# Side-chain changes in a nanobody against a glutathione transferase

The target is a glutathione transferase from the daisy family, Asteraceae. Its binding site is mostly helical, with some loop residues, and mixes aromatic, aliphatic and charged side chains. The binder is a 117-residue nanobody. All structures and binding outcomes here are computed, not measured.

Target sequence: MPNDAYEKAQARFWVKFIAEKCHRAIFKVISSHGEEQAVAEAHEQLQFLENELNVRGNKFFGGDNIGLVDICAGYTVFWAGAAEEAIGTEVVVTKDKFPKIREWCDNCINCQVVKDGLPPRESLVAYYKGWFGKP

Starting nanobody: QVQLVESGGGLVQPGGSLRLSCAASRSILFFKELGWYRQAPGKERESVASHLFNVLPEYADSVKGRFTISRDNAKNTVYLQMNSLKPEDTAVYYCTTEPFFGEERSWGQGTQVTVSS

The predicted pose of the binder on its target:
Amino acid sequence: MPNDAYEKAQARFWVKFIAEKCHRAIFKVISSHGEEQAVAEAHEQLQFLENELNVRGNKFFGGDNIGLVDICAGYTVFWAGAAEEAIGTEVVVTKDKFPKIREWCDNCINCQVVKDGLPPRESLVAYYKGWFGKP
Amino acid sequence: QVQLVESGGGLVQPGGSLRLSCAASRSILFFKELGWYRQAPGKERESVASHLFNVLPEYADSVKGRFTISRDNAKNTVYLQMNSLKPEDTAVYYCTTEPFFGEERSWGQGTQVTVSS
Repeated sequence: MPNDAYEKAQARFWVKFIAEKCHRAIFKVISSHGEEQAVAEAHEQLQFLENELNVRGNKFFGGDNIGLVDICAGYTVFWAGAAEEAIGTEVVVTKDKFPKIREWCDNCINCQVVKDGLPPRESLVAYYKGWFGKP
Repeated sequence: QVQLVESGGGLVQPGGSLRLSCAASRSILFFKELGWYRQAPGKERESVASHLFNVLPEYADSVKGRFTISRDNAKNTVYLQMNSLKPEDTAVYYCTTEPFFGEERSWGQGTQVTVSS
């Protein structure tokens, strides 16, 4: 019971961190077409998440089962990847800097509960080319 | 610019049920959040139910156990099943969306729900 309350509070914190801090920083990278300072800021936020995943050492954020934090991250990284492809950059969630986030998000988007909510990647890339692709 | 059209409102007795529909002009898979807000006369608009990240329903405490949000991706439609309706649920109900990047939150025109004897 005490562990459930603590884990619920942690999940709430990290969902908010991903949805606000990571999302905002990634949006700056995308809207600036990979401007160096924006990338550095996004990497700072992603590093907090990478460190937390390394400390926890689980397949999913809370253990063996997918949860809210995992779904939030999986969507965020999937959308970020499509947006980056649209603008021709690959600087946000790089495999060499964020291997744990990469592996984790790949595991998340392969879960049925997440896959059912994903649009076709190509359609999302085309959408973002229309939105951000005119430098 | 996504267009949202609500339907299914009406007059109903206390304890009754209604199902609201919201048809979107493009794929609902593109939205970070799909949801329902309501505004009663003289009150501020408040969140009722949402699909966060297109897979996770969340509800206001006042409607938990009575309302269910759902969706049909093929029809680009979001639903709100409202059971055990109370006079306090009387309001204009608005469909709303928030995309991941770029666009601002969009709103429908609303549909009236009236719960009275």

Numbering runs sequentially along each chain and follows no antibody scheme. The nanobody meets the target through three loops, CDR1, CDR2 and CDR3. Each mutant is made from, and compared with, the best design so far, called the parent.

## Leu29 to Pro and Phe30 to Arg

With both CDR1 changes, predicted binding falls sharply. In the parent, Leu29 rests on target Gly117 and Pro119, and Phe30 on target Pro119, Ser123, Leu124 and Tyr127. The mutant has no reliable docked structure. Proline restricts the backbone and arginine brings charge to a largely nonpolar patch, so either could be responsible.

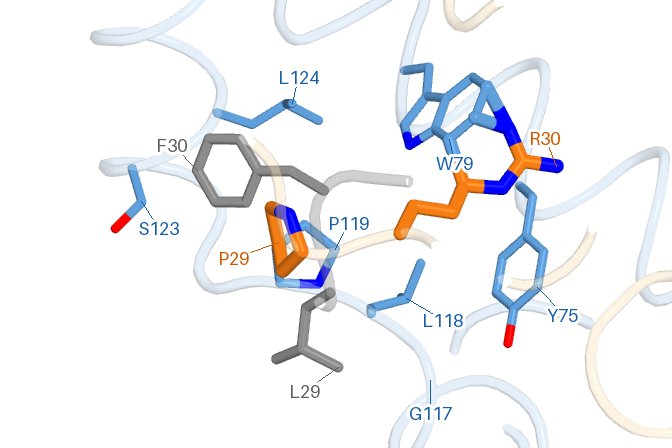
Leu29 to Pro and Phe30 to Arg near target Gly117, Pro119 and Leu124, with old side chains gray, new ones orange and target residues blue. Each close-up shows one of several predicted models, with close polar atoms joined by dashes; the text goes by what most predictions agree on, which may be fewer bonds.

## Leu29 to Ile

The predicted change in binding is negligible. Isoleucine keeps target Pro119 but lets go of Gly117. Neighboring binder Phe30 loses some packing, while binder Lys32 gains a hydrogen bond to the backbone of target Ala19. Losses and gains seem to cancel, and the parent stays.

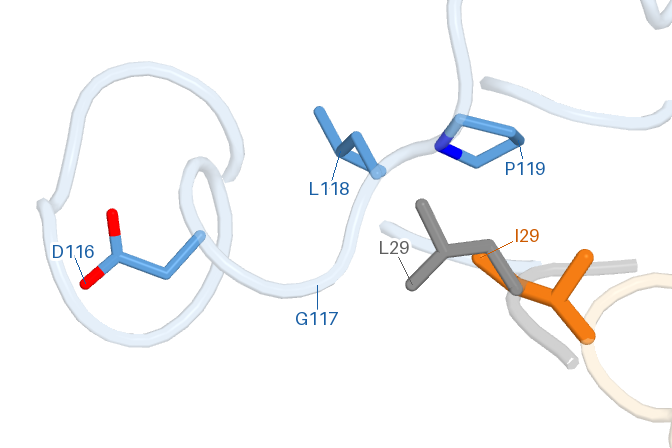
Leu29 to Ile beside target Gly117, Leu118 and Pro119.

## Gly102 to Pro

This CDR3 change probably does little to predicted affinity. Glycine only grazes target Phe27 and Trp131, whereas proline lies against both rings. In exchange, binder Glu103 leaves target Tyr127 and Trp131 and hydrogen-bonds to His23. The contacts are rearranged without net benefit, and the change is not kept.

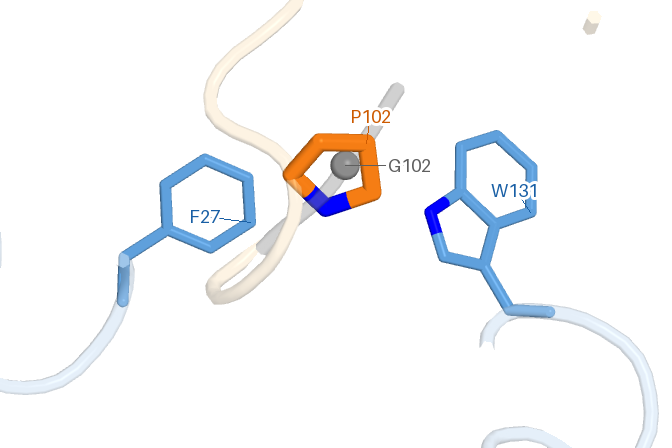
Gly102 to Pro with target Phe27 and Trp131.

## Phe53 to Tyr and Phe100 to Tyr

Against the parent, this mutant is predicted to bind worse. In CDR2, Phe53 packs against target Cys72 and Tyr75 and makes a backbone hydrogen bond to Tyr75; tyrosine loses these and only brushes Ile71. In CDR3, Tyr100 retains the old contacts with target Tyr75 and Trp79. Suspicion falls on position 53, where a hydroxyl may fit poorly, but neither change is tested alone.

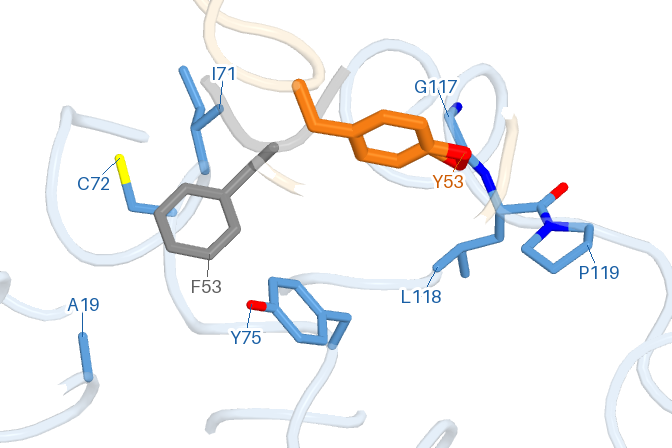
Phe53 to Tyr near target Ile71, Cys72 and Tyr75.

## Pro99 to Leu and Phe101 to Leu

We can expect this CDR3 pair to leave binding about where it is. Pro99 has no steady contact, and Leu99 hardly reaches the target. Phe101 sits among target His23, Ile26, Phe27, Ile30, Trp79, Tyr128 and Phe132. Leucine keeps most of these, trading Ile30 and Phe132 for Ala80 and a backbone hydrogen bond to His23. A branched hydrophobe apparently serves in this setting, but the parent stays.

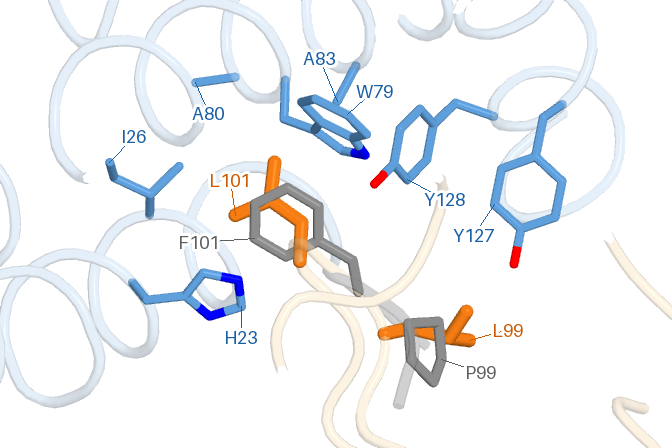
Pro99 to Leu and Phe101 to Leu with target His23, Ile26, Trp79 and Tyr128.

## Phe100 to Thr

Predicted binding moves upward. Threonine gives up the ring's contact with target Tyr75, keeps Trp79 and adds a hydrogen bond to Tyr128. Elsewhere, binder Leu29 reaches target Leu118, and binder Lys32 meets target His23 and the Ala19 backbone. A smaller, polar residue may let the loops settle more closely. This mutant becomes the parent.

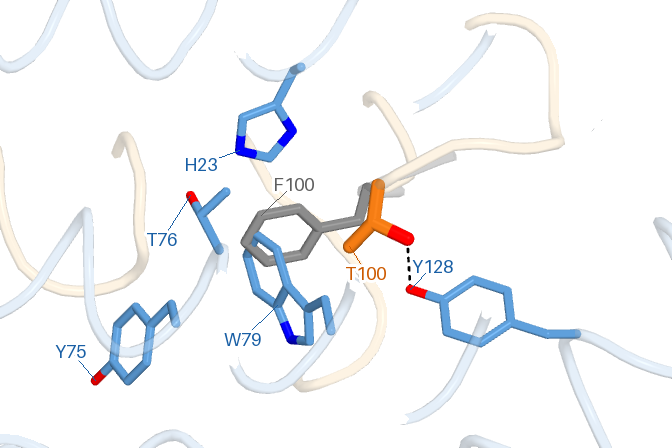
Phe100 to Thr among target Tyr75, Trp79 and Tyr128.

## Phe53 to Thr

The modelled effect is a large decrease in binding. In the new parent, Phe53 lies among target Val15, Ala19, His23, Cys72, Tyr75 and Trp79. Threonine touches only Ile71, the nanobody shifts, and CDR1 loses contacts with target Gly117, Leu118 and Tyr127. Threonine seems too short and polar to anchor this pocket, and the change is dropped.

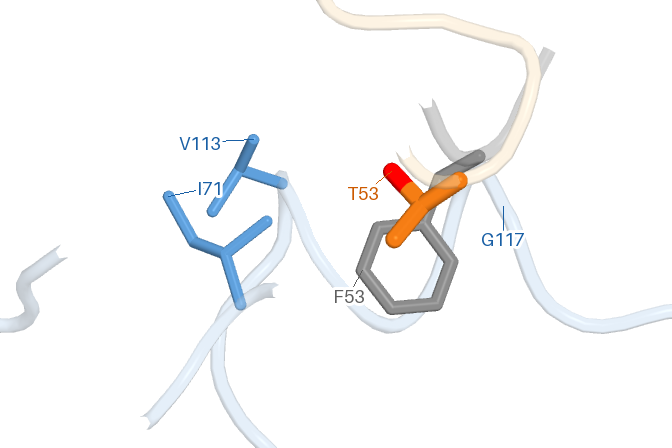
Phe53 to Thr, with the old binder laid onto the new pose, near target Ile71, Val113 and Gly117.

## Gly102 to Pro, with Thr100 present

Here the prediction points to a major loss of affinity. Proline packs against target Trp131 but not Phe27, and binder Leu29, Lys32 and Leu52 lose contacts with target Leu118, Trp79 and Ala19, respectively. The same change was neutral beside Phe100, so the loop may now need glycine's flexibility. Tolerance in one parent need not transfer to another, and Gly102 stays.

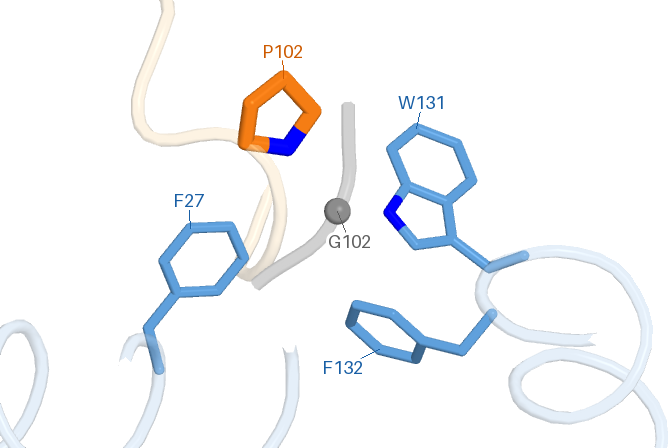
Gly102 to Pro near target Phe27, Trp131 and Phe132.

## Phe101 to Met

This mutant's computed binding is worse than the parent's. Methionine holds target Tyr128 and Phe132 but loses His23, Ile26, Phe27, Trp79 and Ala80. Leucine reached those residues in the earlier double mutant, so the problem may be a slender, flexible shape more than the absence of a ring. Phe101 stays.

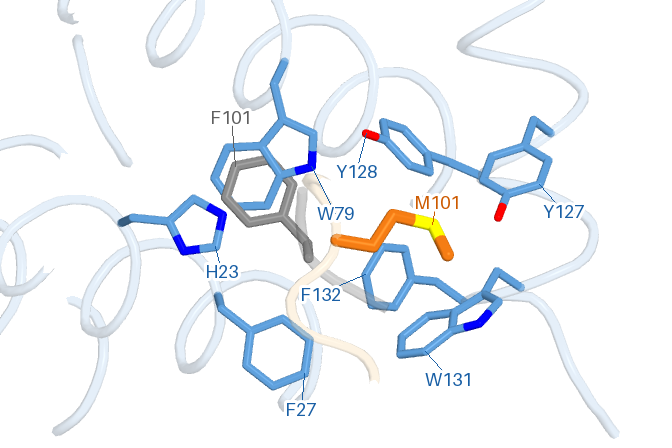
Phe101 to Met amid target His23, Phe27, Trp79, Tyr128 and Phe132.

## Phe53 to Trp and Phe101 to Val

There is reason to expect much weaker binding from this pair. Both phenylalanines occupy hydrophobic pockets in the parent, and the mutant cannot be placed with confidence. Tryptophan may overfill one pocket and valine underfill the other, but their effects cannot be separated. Neither is kept.

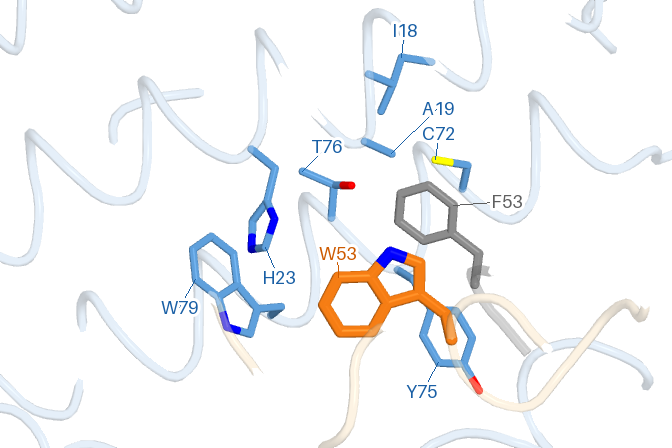
Phe53 to Trp near target Ala19, His23, Cys72, Tyr75 and Trp79.

## Leu29 to Phe and Phe101 to Leu

Predicted binding goes steeply down. The parent's Leu29 lies along target Gly117, Leu118 and Pro119, and Phe101 fills its aromatic pocket; the mutant yields no trustworthy complex. Earlier tolerance of Leu101 casts suspicion on the bulk of Phe29, but that came with a different parent and partner change. Both changes are dropped.

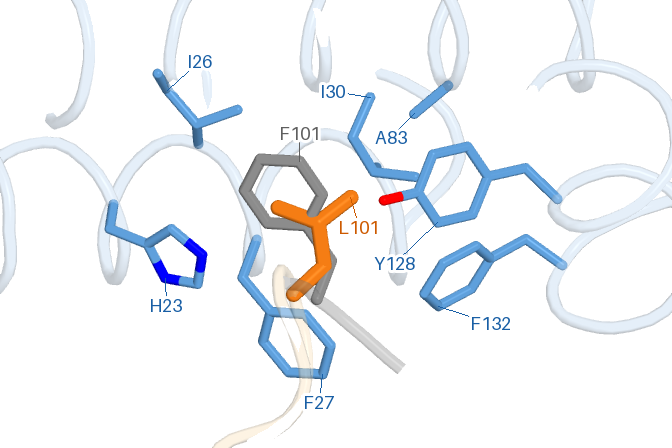
Phe101 to Leu among target His23, Ile26, Phe27 and Tyr128.

## Phe53 to Met

The computed effect is an increase in binding. Methionine keeps target Val15, Ala19, His23, Cys72 and Trp79, releasing only Tyr75. Binder Leu29 gains a backbone hydrogen bond to target Trp79, though binder Thr100 loses its bond to target Tyr128. Methionine is nonpolar, longer than threonine and more pliable than a ring, which may suit this pocket. This mutant becomes the parent.

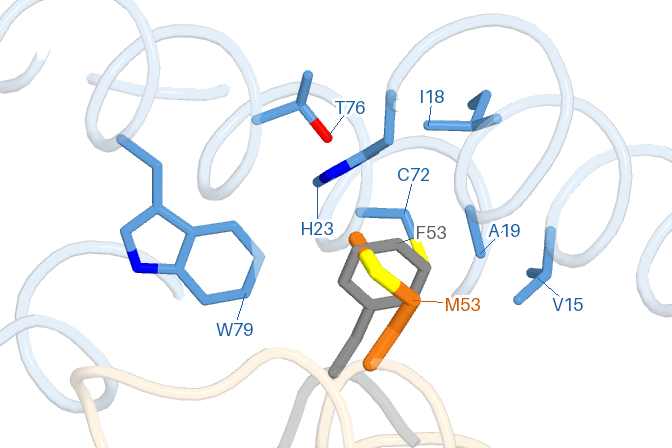
Phe53 to Met among target Val15, Ala19, His23, Cys72 and Trp79.

## Phe30 to Tyr

The prediction suggests little effect on affinity. Tyrosine still covers target Pro119, Leu124 and Tyr127, though no longer Ser123. Binder Thr100 regains its hydrogen bond to target Tyr128, while binder Val55 loses target Leu68. Either ring appears to serve, and the parent stays.

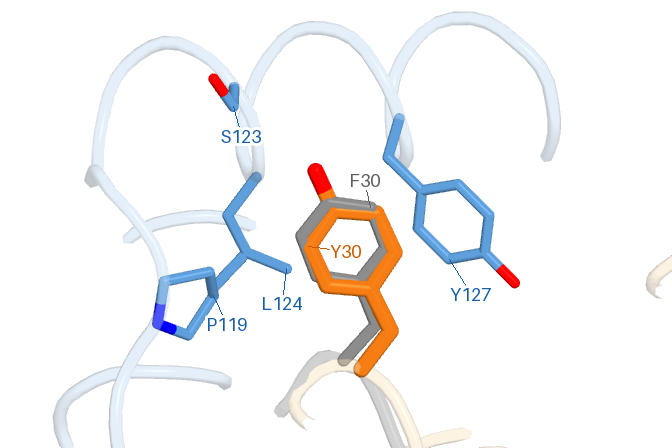
Phe30 to Tyr against target Pro119, Ser123, Leu124 and Tyr127.

## Leu52 to Glu

Compared with the parent, this CDR2 mutant is predicted to bind far worse. Leucine rests on target Lys16 and Ala19, and with glutamate no dependable pose emerges. A nearby lysine does not guarantee a salt bridge. Leucine probably uses the lysine's hydrocarbon stem, where a carboxylate would be costly to bury. Leu52 stays.

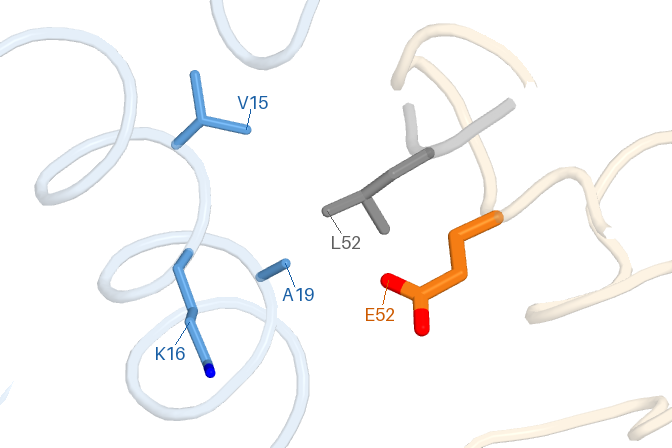
Leu52 to Glu beside target Val15, Lys16 and Ala19.

## Pro57 to Ala

We expect binding to be neither stronger nor weaker. Both residues only skim target Arg12. Binder Val55 gains target Val15, while binder Leu29 loses its hydrogen bond to target Trp79. This CDR2 position seems peripheral, and the change is not kept.

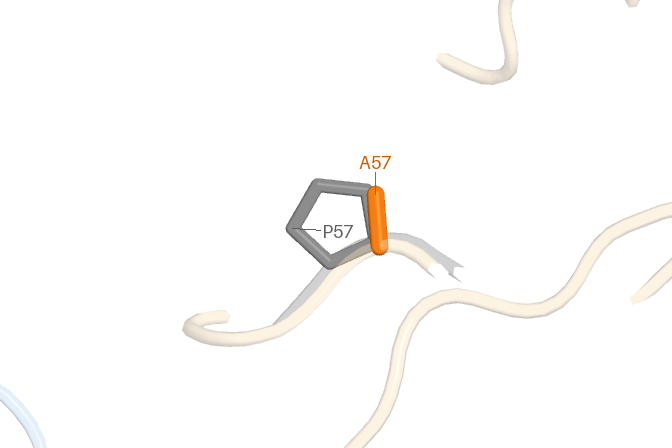
Pro57 to Ala, with no target residue close enough to be drawn.

## Phe30 to Tyr and Glu98 to Arg

The direction of predicted binding is upward. Tyr30 makes the same contacts as it does alone. In CDR3, Glu98 has no steady partner, whereas arginine forms a salt bridge with target Glu20, and binder Lys32 now pairs with Glu20 too. Since Tyr30 alone is neutral in this parent, Arg98 likely supplies the gain, turning a possible repulsion into attraction. Both changes are carried forward.

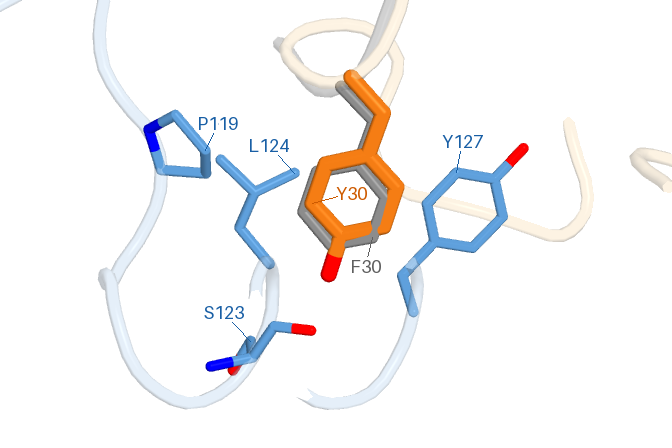
Phe30 to Tyr with target Pro119, Ser123, Leu124 and Tyr127.

## Phe31 to Ser and Asn54 to Thr

The predicted change is a large drop in binding, and the mutant has no reliable pose. In the parent, Phe31 of CDR1 only grazes target Trp79 and Tyr127, and Asn54 of CDR2 only grazes target Tyr75. Such light contacts do not explain the loss; either residue may help shape its loop. Neither change is kept.

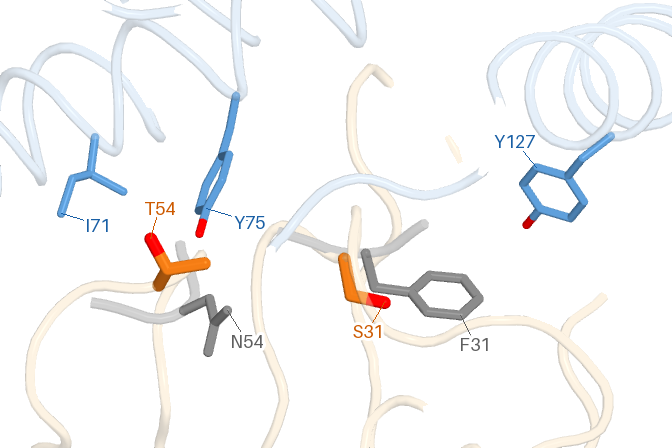
Phe31 to Ser and Asn54 to Thr, with the mutant laid onto the earlier design's pose, near target Ile71, Tyr75 and Tyr127.

## The best design and what the target asks of a binder

The best design carries Phe30 to Tyr, Phe53 to Met, Glu98 to Arg and Phe100 to Thr. It is predicted to bind far better than the starting nanobody, with a confidently modelled interface.

Its sequence: QVQLVESGGGLVQPGGSLRLSCAASRSILYFKELGWYRQAPGKERESVASHLMNVLPEYADSVKGRFTISRDNAKNTVYLQMNSLKPEDTAVYYCTTRPTFGEERSWGQGTQVTVSS

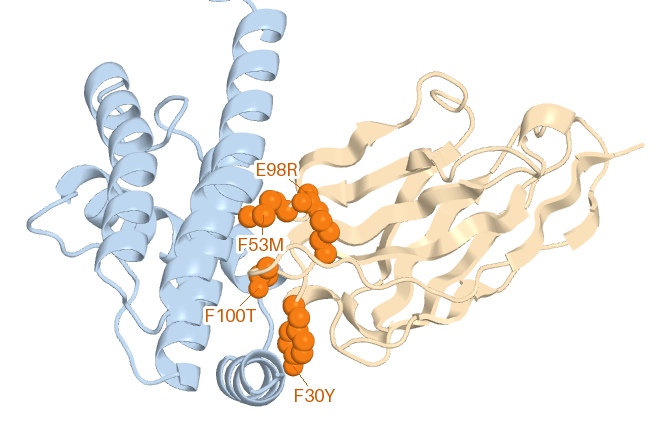
The whole final complex, target pale blue and binder pale orange, with side chains that differ from the start as orange spheres.

The predictions favor two hydrophobic anchors of different shapes. Binder position 101 suits phenylalanine, set among target His23, Ile26, Phe27, Trp79 and Tyr128; leucine passes in one setting, but methionine does worse. Position 53 suits flexible methionine, among target Val15, Ala19, His23, Cys72 and Trp79. Between them, position 100 does better with small, polar threonine, which can hydrogen-bond to target Tyr128.

Around these anchors, the models favor an aliphatic residue at 29 and an aromatic one at 30, both against target Pro119, and leucine at 52 against target Lys16 and Ala19. They also favor complementary charges: binder Arg98 and Lys32 face target Glu20. Binder Glu58 pairs with target Arg12 and Lys16, and binder Glu103 with target Arg24, though neither glutamate is varied here.

The predictions argue against a short polar residue at 53, an acid at 52, and proline at 102 once Thr100 is present. Larger rings at 53, proline or phenylalanine at 29, arginine at 30, valine at 101 and changes at 31 and 54 also call for caution, although each appears only as half of an unfavorable pair.